# Designing a nanobody against a prefoldin subunit

The target is a prefoldin subunit family protein from Parabasalia, possibly a single domain of it.

Target sequence: MTVRREFPEEQKKQYYKLCAEDDRLGDNLAKFSAQLELELRQRRTKYLTRHEISKLNPSVPVYQSCGKAFILDTVPNTLTTLRSDLAQADKHILMIKKTGIHIQAQQAQIKGQINELLRSVLNK

Starting nanobody: QVQLVESGGGLVQAGGSLRLSCAASGRTLGPNAMGWFRQAPGKERESVAAIYSSGGSTHYADSVKGRFTISRDNSKNTVYLQMNSLKPEDTAVYYCAATYVDRRTRKSSSIYWGQGTQVTVSS

The predicted pose of the binder on its target:
């Protein structure tokens, strides 16, 4: 025969507090996942652009956007800029990944606390 | 009224395997967490394994990690404990437990326990 018990009031309040923190961390992870996806897409665009520019005759003019205008540039200068931009993108992507790992660790700890709370009330 | 129905216990030789089942019924929404606890004679009841509906997370006692696997069939609100490489130290009454807590409405919350199933591991 199944036995029923009331969830103790103090532990119930703590349970809801931990669940709210779990939700907050999940929302943050979703935001960082979206940011990472955007950064990866932008990096891929720059990578493909560098690949196509590298095929051009060096004398071909290259126009780059600058705010609301375009700036005339050379193939060698454009390639140098793209390499710098790709290096910076890689640094940003790494930082976003590290932040995501940190948030995942925090969420794992909160889920562990929820589990411990549930185990403690079951032992009463 | 919630009911937890346990099955799969019995006598097994050391090194053998058993699979415990616990079916939860009586509510439309499934439990937030289901788990297995065990109590050996003269000892305190201890957590063995748990599975949580949020993200499908699991937890195992250190003494059973690598040997026991908890899993859930959401369509049947049933949790399973696959116990491999059984040792005489695993001999205990195994209890299924479930929690029902509504994260959104904060309505009443309840904890349910099954009657237990005996697992005996002989050398």
């Amino acid at each position: 025969m199944t036995v029923r018990r009331e969830f103790p009031e103090e532990q119930k309040k703590q349970y809801y507090k931990l669940c709210a923190e779990d939700d907050r961390l999940g929302d943050n992870l979703a935001k960082f996942s979206a940011q990472l996806e955007l950064e990866l897409r932008q990096r891929r665009t720059k990578y493909l652009t560098r690949h196509e520019i590298s095929k051009l005759n060096p004398s071909v003019p290259v126009y780059q956007s600058c705010g609301k205008a375009f700036i005339l540039d050379t193939v060698p200068n454009t390639l140098t800029t793209l390499r710098s931009d790709l290096a910076q993108a890689d640094k940003h992507i790494l930082m976003i990944k590290k932040t995501g790992i940190h948030i995942q660790a925090q969420q794992a700890q909160i889920k562990g606390q929820i589990n411990e709370l549930l185990r403690s009330v079951l032992n009463k | 009224q919630v009911q937890l129905v346990e099955s799969g216990g019995g006598l097994v030789q050391a090194g053998g395997s058993l699979r415990l089942s616990c079916a939860a019924s009586g509510r439309t929404l499934g439990p937030n967490a289901m788990g297995w606890f065990r109590q050996a004679p003269g000892k305190e009841r201890e957590s063995v394994a748990a599975i949580y509906s949020s993200g499908g997370s699991t937890h195992y006692a250190d003494s059973v990690k690598g040997r026991f696997t908890i899993s859930r069939d959401n369509s049947k609100n049933t949790v399973y404990l696959q116990m491999n490489s059984l040792k005489p130290e695993d001999t205990a009454v195994y209890y299924c437990a479930a929690t029902y807590v509504d994260r959104r409405t904060r309505k009443s919350s309840s904890i349910y326990w099954g009657q237990g199933t005996q697992v005996t591991v002989s050398s």

The site comprises the target's N-terminal strand and adjoining loops (Met1 to Phe7), a helix running through Lys12 to Asp23, and a C-terminal helix running through Lys111 to Asn123. Numbering is sequential along each chain, without an antibody numbering scheme.

All structures and outcomes here are computed predictions, untested by experiment. Each step makes substitutions in the parent, the best nanobody so far. Substituted residues always belong to the binder, and their contact partners to the target.

## 1. Tyr52 to Met, Ser110 to Thr

Tyr52, in CDR2, rests against target Asn115 and Leu118, while Ser110, in CDR3, hydrogen-bonds to Arg4. After these substitutions the predicted interface is less stable, and the parent stays. No reliable pose emerges, though losing the flat aromatic ring may contribute.

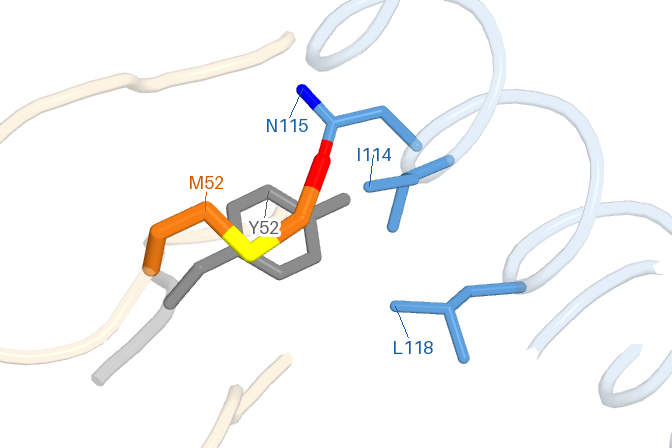
Tyr52 to Met near target Asn115 and Leu118, with the old side chain gray, the new one orange and target residues blue. Each close-up shows one of several predicted models, with close polar atoms joined by dashes; a bond that most other predictions lack is treated as absent in the text.

## 2. Arg106 to Phe, Ile111 to Asp

In CDR3, Arg106 touches target Tyr16. Ile111 pairs backbones with Arg5 and contacts Phe7, Val121 and Leu122. Together, the substitutions appear to strongly disfavor predicted binding and are dropped. The pose is uncertain, but a carboxylate among these nonpolar residues is probably costly.

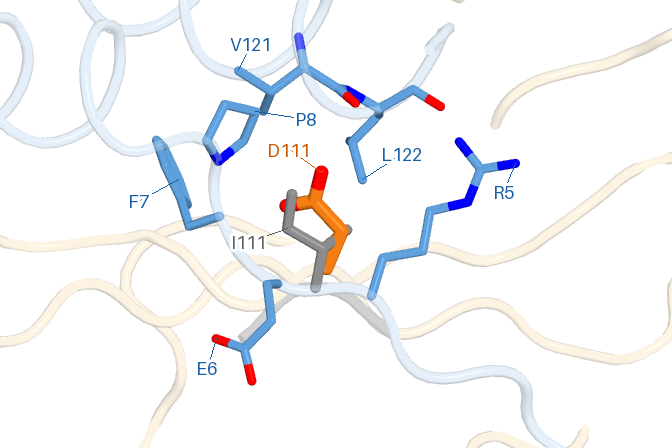
Ile111 to Asp, overlaid on the parent's pose, near target Phe7, Val121 and Leu122.

## 3. Arg103 to Lys, Arg106 to Asn, Ser109 to Arg, Ile111 to Val

Arg103, in CDR3, forms salt bridges with target Asp22 and Asp23 and hydrogen-bonds to the Cys19 backbone. Arg106 meets Tyr16, Ser109 meets Phe7 and Lys12, and Ile111 lies by Phe7. This variant is expected to associate far less readily and is discarded. Without a dependable pose, the cause stays open.

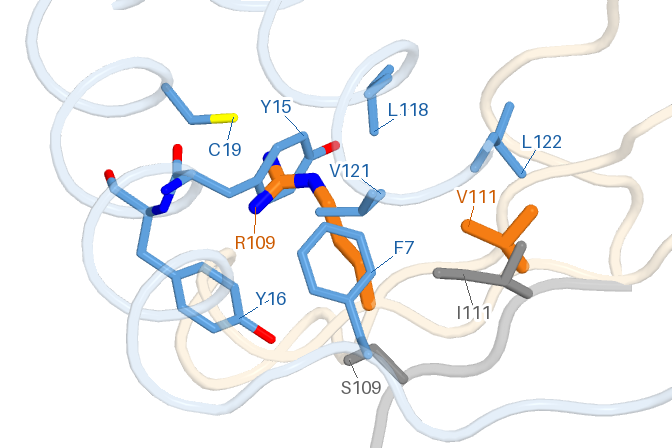
Ile111 to Val and Ser109 to Arg, overlaid on the parent's pose, near target Phe7, Tyr16 and Leu122.

## 4. Arg104 to Tyr, Ile111 to Val

Arg104, in CDR3, has no lasting partner, and Ile111 touches target Phe7, Val121 and Leu122. The modelled interface becomes far more stable, making this the new parent. Tyr104 grazes Asp23, while Val111 keeps Phe7 and the Arg5 backbone pairing but lets go of Val121 and Leu122. These contacts do not explain so large a gain.

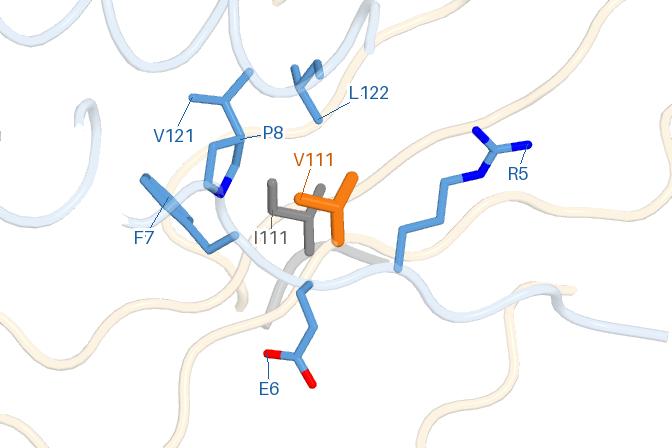
Ile111 to Val beside target Arg5, Phe7, Val121 and Leu122.

## 5. Ser109 to Asp, Tyr112 to His

Ser109 hydrogen-bonds to target Lys12, and Tyr112, at the end of CDR3, to Arg4. The pair appears neutral for predicted binding, so the parent stays. Asp109 gains a salt bridge with Lys12 but approaches negative Glu6, and His112 lacks the Arg4 hydrogen bond. Gains and losses may cancel.

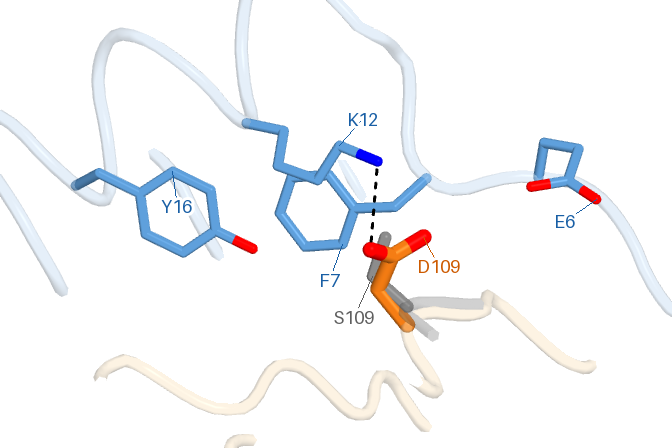
Ser109 to Asp near target Glu6 and Lys12.

## 6. Thr99 to Val, Arg103 to Val

Thr99, in CDR3, touches target Leu122, and Arg103 pairs with Asp22 and Asp23. The variant is predicted to associate far less readily and is set aside. Its placement is unresolved, but valine cannot form salt bridges, a likely cost at position 103.

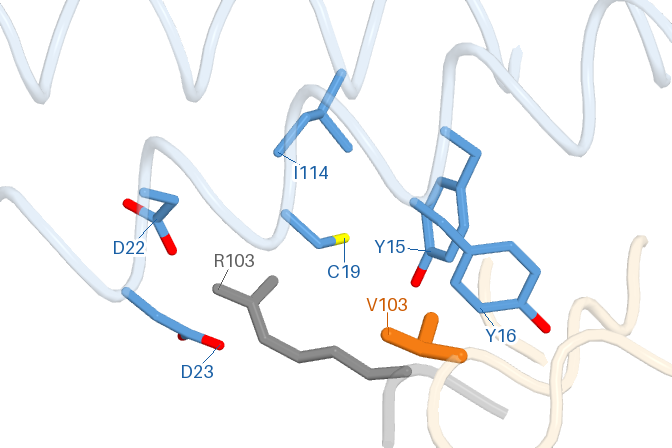
Arg103 to Val, overlaid on the parent's pose, near target Asp22 and Asp23.

## 7. Tyr52 to Phe, Ser54 to Ile

Tyr52 touches target Arg119 and hydrogen-bonds to the Asn115 backbone. Ser54, also in CDR2, has no regular contact. The computed interface is more stable, and both substitutions carry forward. Phe52 spans Asn115, Leu118 and Arg119, while Ile54 reaches Lys111 and Ile114. Covering more of this helix with nonpolar side chains probably helps.

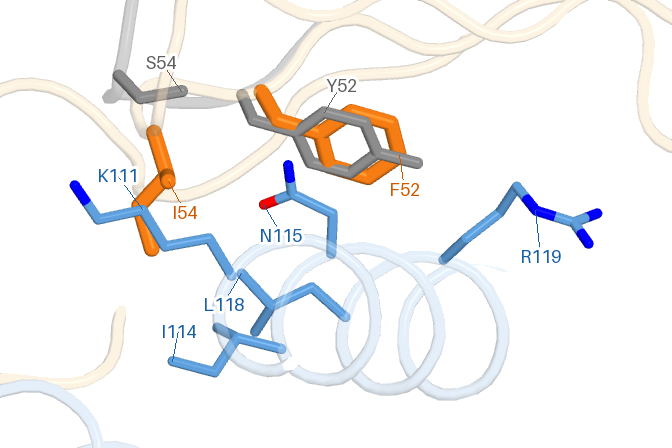
Tyr52 to Phe and Ser54 to Ile along target Lys111, Ile114, Asn115, Leu118 and Arg119.

## 8. Gly55 to Asp, Thr99 to Ile, Val101 to Ile, Thr105 to Gly

Gly55, in CDR2, has no stable partner. In CDR3, Thr99 touches target Leu122, Val101 touches Phe7 and Tyr15, and Thr105 makes a backbone hydrogen bond with Tyr16. As a set, the substitutions appear to favor predicted binding and give the new parent.

Ile99 now reaches Phe7, Leu118, Val121 and Leu122, and Ile101 adds Lys12 and Tyr16. Asp55 hydrogen-bonds to Asn115, while Gly105 only skims Tyr16. Fuller packing between the target's helices is a plausible reason, though no substitution is isolated.

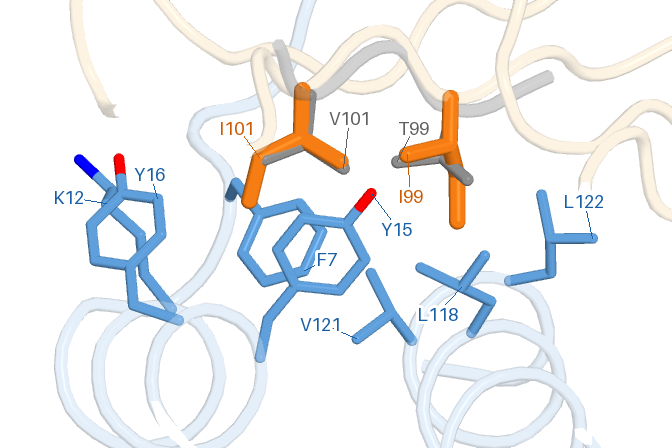
Val101 to Ile and Thr99 to Ile among target Phe7, Tyr15, Tyr16, Leu118 and Leu122.

## 9. Phe52 to Leu, Asp102 to Ser

Phe52 lies across target Asn115, Leu118 and Arg119, while Asp102, in CDR3, only brushes Tyr15 and Tyr16. The variant is expected to associate less readily and is not kept. Ser102 remains peripheral, but Leu52 loses Arg119, suggesting that a ring covers this surface better.

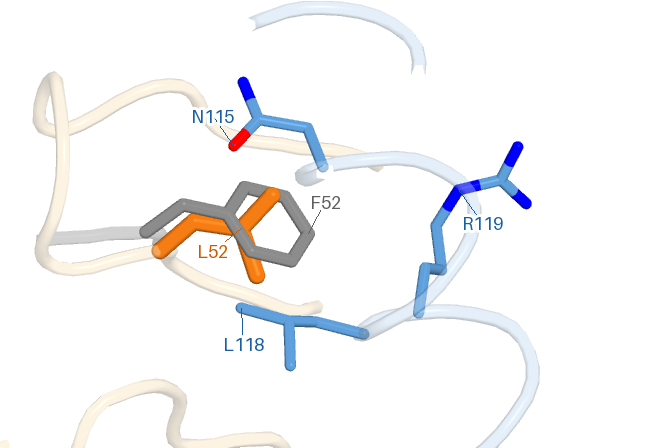
Phe52 to Leu near target Asn115, Leu118 and Arg119.

## 10. Met34 to Glu, Ala97 to Glu, Ile99 to Phe, Val111 to Ala

Met34 (CDR1) and Ala97 (CDR3) lightly touch target Leu122. Ile99 sits among Phe7, Leu118, Val121 and Leu122, and Val111 meets Arg5 and Phe7. The predicted interface is far less stable, so the parent stays. No convincing pose results. Charges near Leu122, crowding by Phe99 or a gap at Ala111 could each contribute.

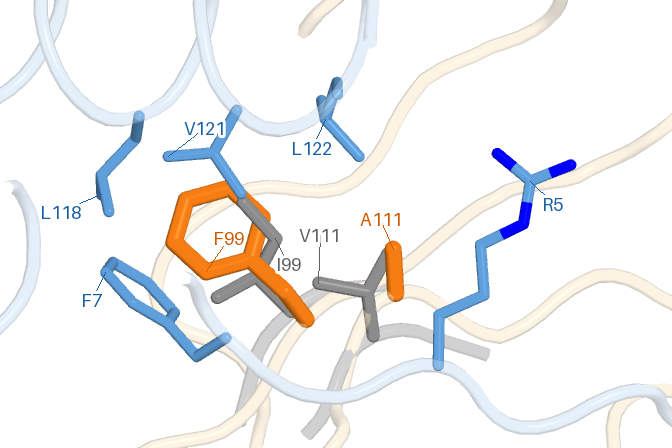
Ile99 to Phe and Val111 to Ala, overlaid on the parent's pose, near target Phe7 and Leu122.

## 11. Phe52 to Asn, Asp102 to Tyr, Arg103 to Glu, Gly105 to Tyr

Phe52 covers target Leu118 and its neighbors, and Arg103 pairs with Asp22 and Asp23. Asp102 and Gly105 sit loosely by Tyr16. The combination appears to strongly disfavor predicted binding and is dropped. The pose is unsettled, but Glu103 would bring negative charge toward the aspartates, and Asn52 offers little nonpolar surface.

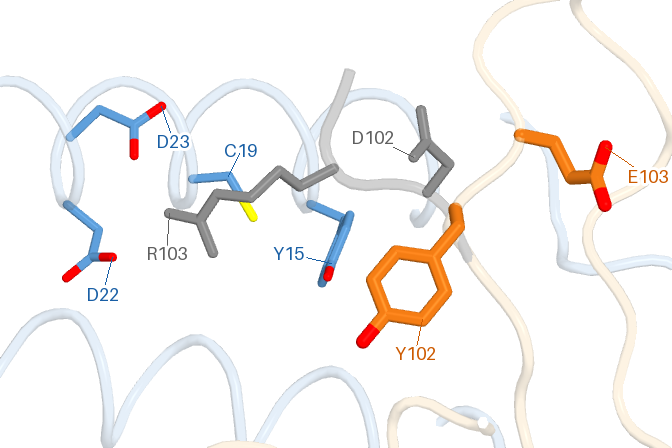
Arg103 to Glu and Asp102 to Tyr, overlaid on the parent's pose, near target Tyr15, Asp22 and Asp23.

## 12. Gly105 to Tyr, Ser109 to Leu

Gly105 skims target Tyr16, and Ser109 touches Phe7 and hydrogen-bonds to Lys12. Modelled association is poorer, and the parent stays. Tyr105 adds little contact. Leu109 rests against Lys12 and Tyr16 without the Lys12 hydrogen bond, and the binder's Val111 loses Phe7. The added bulk may disturb the loop's fit.

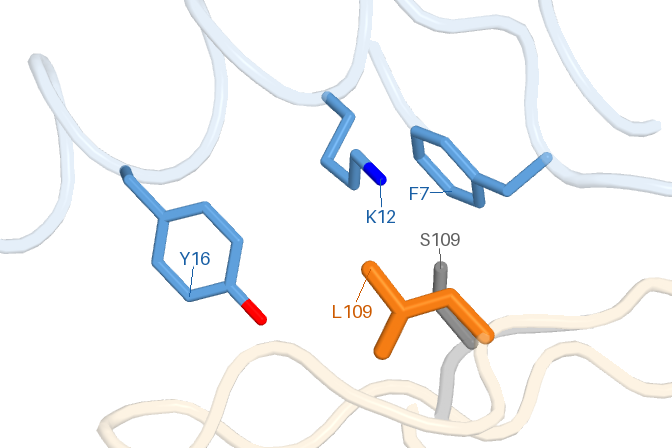
Ser109 to Leu near target Phe7, Lys12 and Tyr16.

## 13. Phe52 to Tyr, Asp55 to Asn, Ile101 to Pro, Ser110 to Arg

Phe52 and Asp55 both meet target Asn115, Ile101 contacts Phe7, Lys12, Tyr15 and Tyr16, and Ser110 hydrogen-bonds to Arg4. The computed interface is far less stable, and the variant is discarded. It has no trustworthy pose. Since earlier parents accommodate Tyr52, likelier causes are proline distorting CDR3 or Arg110 repelling target Arg4.

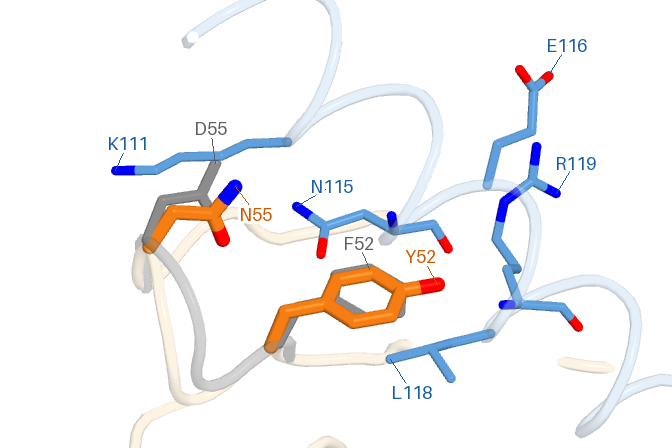
Phe52 to Tyr and Asp55 to Asn, overlaid on the parent's pose, near target Asn115 and Arg119.

## 14. Ile101 to Val, Lys107 to Ser, Ser109 to Gly, Ser110 to Ala

Ile101 contacts target Phe7, Lys12, Tyr15 and Tyr16, while Lys107, in CDR3, has no fixed partner. Ser109 and Ser110 hydrogen-bond to Lys12 and Arg4, respectively. The set appears neutral for predicted binding, so the parent stays. Val101 retains Phe7 and Tyr15, Ser107 brushes Tyr16, and Ala110 still touches Arg4. New hydrogen bonds, from Gly109 to the Phe7 backbone and from the binder's Tyr112 to Arg4, may offset those of the serines.

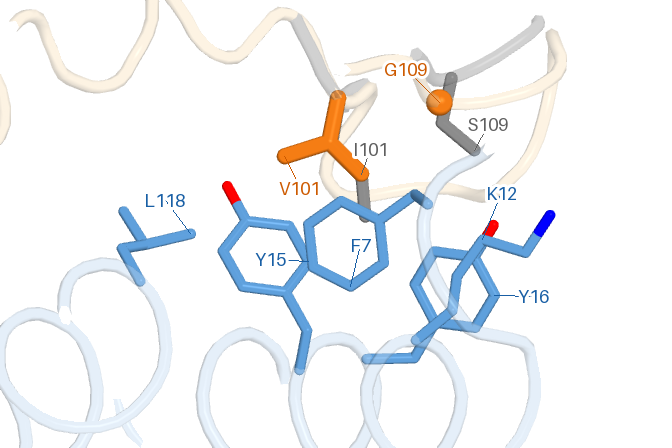
Ile101 to Val and Ser109 to Gly near target Phe7, Lys12 and Tyr15.

## 15. Asn32 to Tyr, Asp102 to Ser, Tyr104 to Arg, Ser110 to Gly

In this parent, Asn32 (CDR1) hydrogen-bonds to target Tyr15, Tyr104 to Asp23 and Ser110 to Arg4, while Asp102 is peripheral. The variant is predicted to associate less readily and is not kept. Ser102 gains a backbone hydrogen bond with Tyr16, but Tyr32 merely touches Tyr15, Arg104 finds no partner and Gly110 hardly engages the strand. The lost hydrogen bonds may explain the decline.

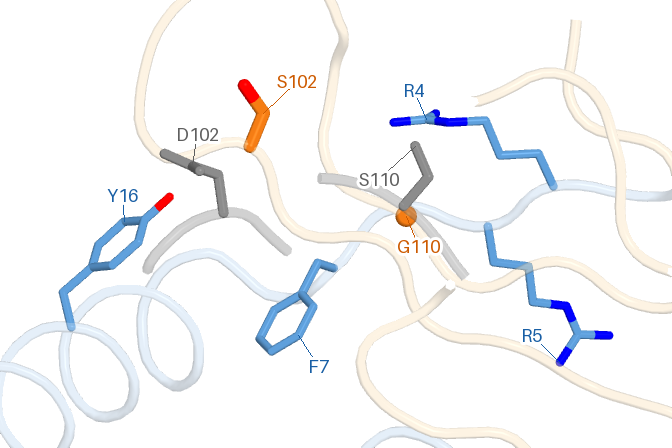
Ser110 to Gly and Asp102 to Ser near target Arg4, Phe7 and Tyr16.

## 16. Ile54 to Val, Ile99 to Leu, Arg103 to Tyr, Val111 to Pro

Ile54 touches target Lys111 and Ile114, and Ile99 sits between Phe7 and the C-terminal helix. Arg103 pairs with Asp22 and Asp23, and Val111 with the Arg5 backbone. The modelled interface is far less stable, so the parent stays. The pose is indeterminate, but Tyr103 lacks the positive charge and Pro111 lacks a backbone NH for strand pairing.

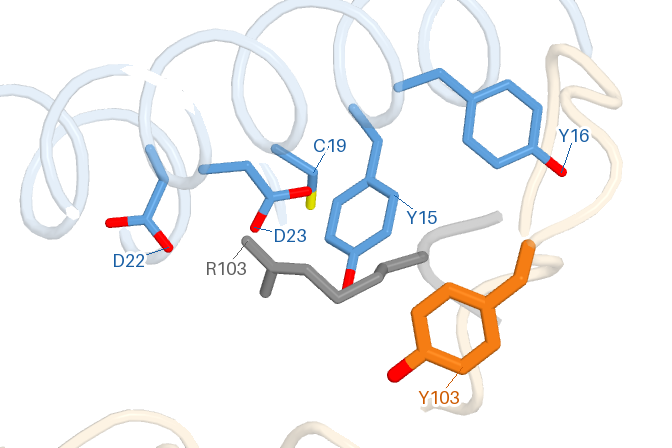
Arg103 to Tyr, overlaid on the parent's pose, near target Cys19, Asp22 and Asp23.

## 17. Ser110 to Ala, Val111 to Ile

Ser110 hydrogen-bonds to target Arg4, and Val111 meets Arg5 and Phe7. The pair appears neutral for predicted binding and is not adopted. Ala110 still touches Arg4, and Ile111 adds Val121. Either branched residue seems to suit position 111, which hints that Tyr104 matters more in step 4.

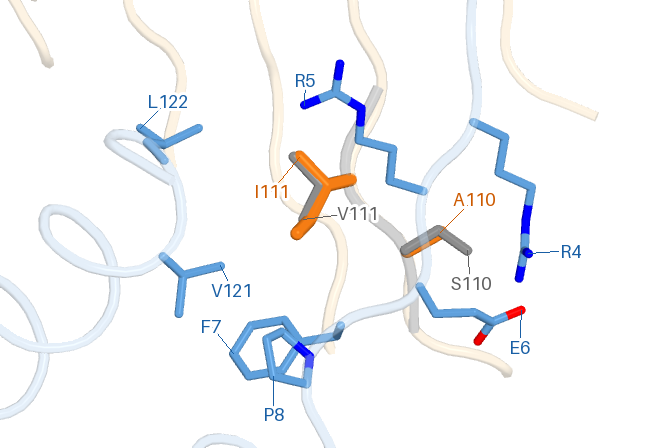
Val111 to Ile and Ser110 to Ala near target Arg4, Phe7 and Val121.

## 18. Ala98 to Gly, Ser110 to Ala

Ala98, in CDR3, grazes target Leu122, and Ser110 hydrogen-bonds to Arg4. The variant is expected to associate about as readily as the parent, which stays. Gly98 remains marginal and Ala110 keeps touching Arg4, again suggesting that the hydroxyl at 110 is dispensable.

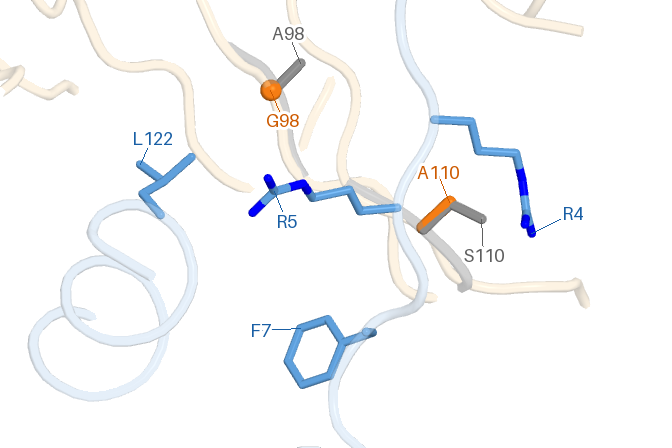
Ser110 to Ala and Ala98 to Gly near target Arg4 and Leu122.

## What the target wants from a binder

The best design comes from step 8, combining the substitutions of steps 4, 7 and 8. Its interface is confidently modelled, and its predicted binding is far better than the start's.

Final nanobody: QVQLVESGGGLVQAGGSLRLSCAASGRTLGPNAMGWFRQAPGKERESVAAIFSIDGSTHYADSVKGRFTISRDNSKNTVYLQMNSLKPEDTAVYYCAAIYIDRYGRKSSSVYWGQGTQVTVSS

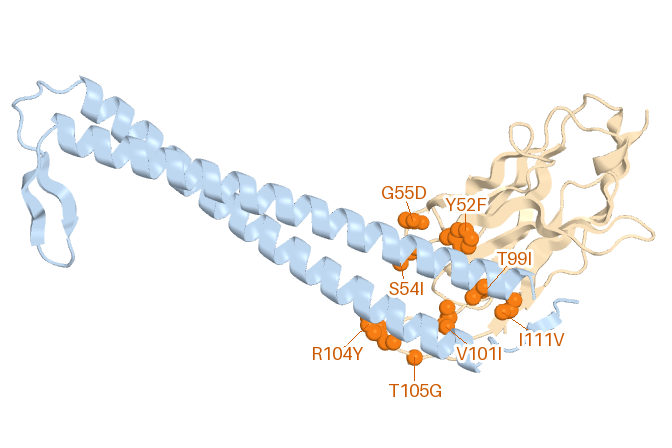
The final complex, with the target pale blue, the binder pale orange and side chains changed from the start as orange spheres.

The predictions favor a nonpolar center, with the binder's Ile99 against target Phe7, Leu118, Val121 and Leu122, and Ile or Val at 101 against Phe7 and Tyr15. Along the C-terminal helix, they favor an aromatic ring at binder position 52, accompanied by Ile54 and by Asp55, which hydrogen-bonds to target Asn115.

Target Asp22 and Asp23 appear best served by the binder's Arg103, with Tyr104 beside it. The target's N-terminal strand pairs through its backbone with binder residues 111 and Trp113, and Val or Ile suits 111. Small residues fit at 109 and 110, with Ala tolerated at 110.

The predictions argue against replacing Arg103, removing the ring at 52, adding charge near target Leu122, putting proline at 101 or 111, and placing bulky residues at 109 or 110. Because substitutions always come in groups, each of these preferences remains an inference.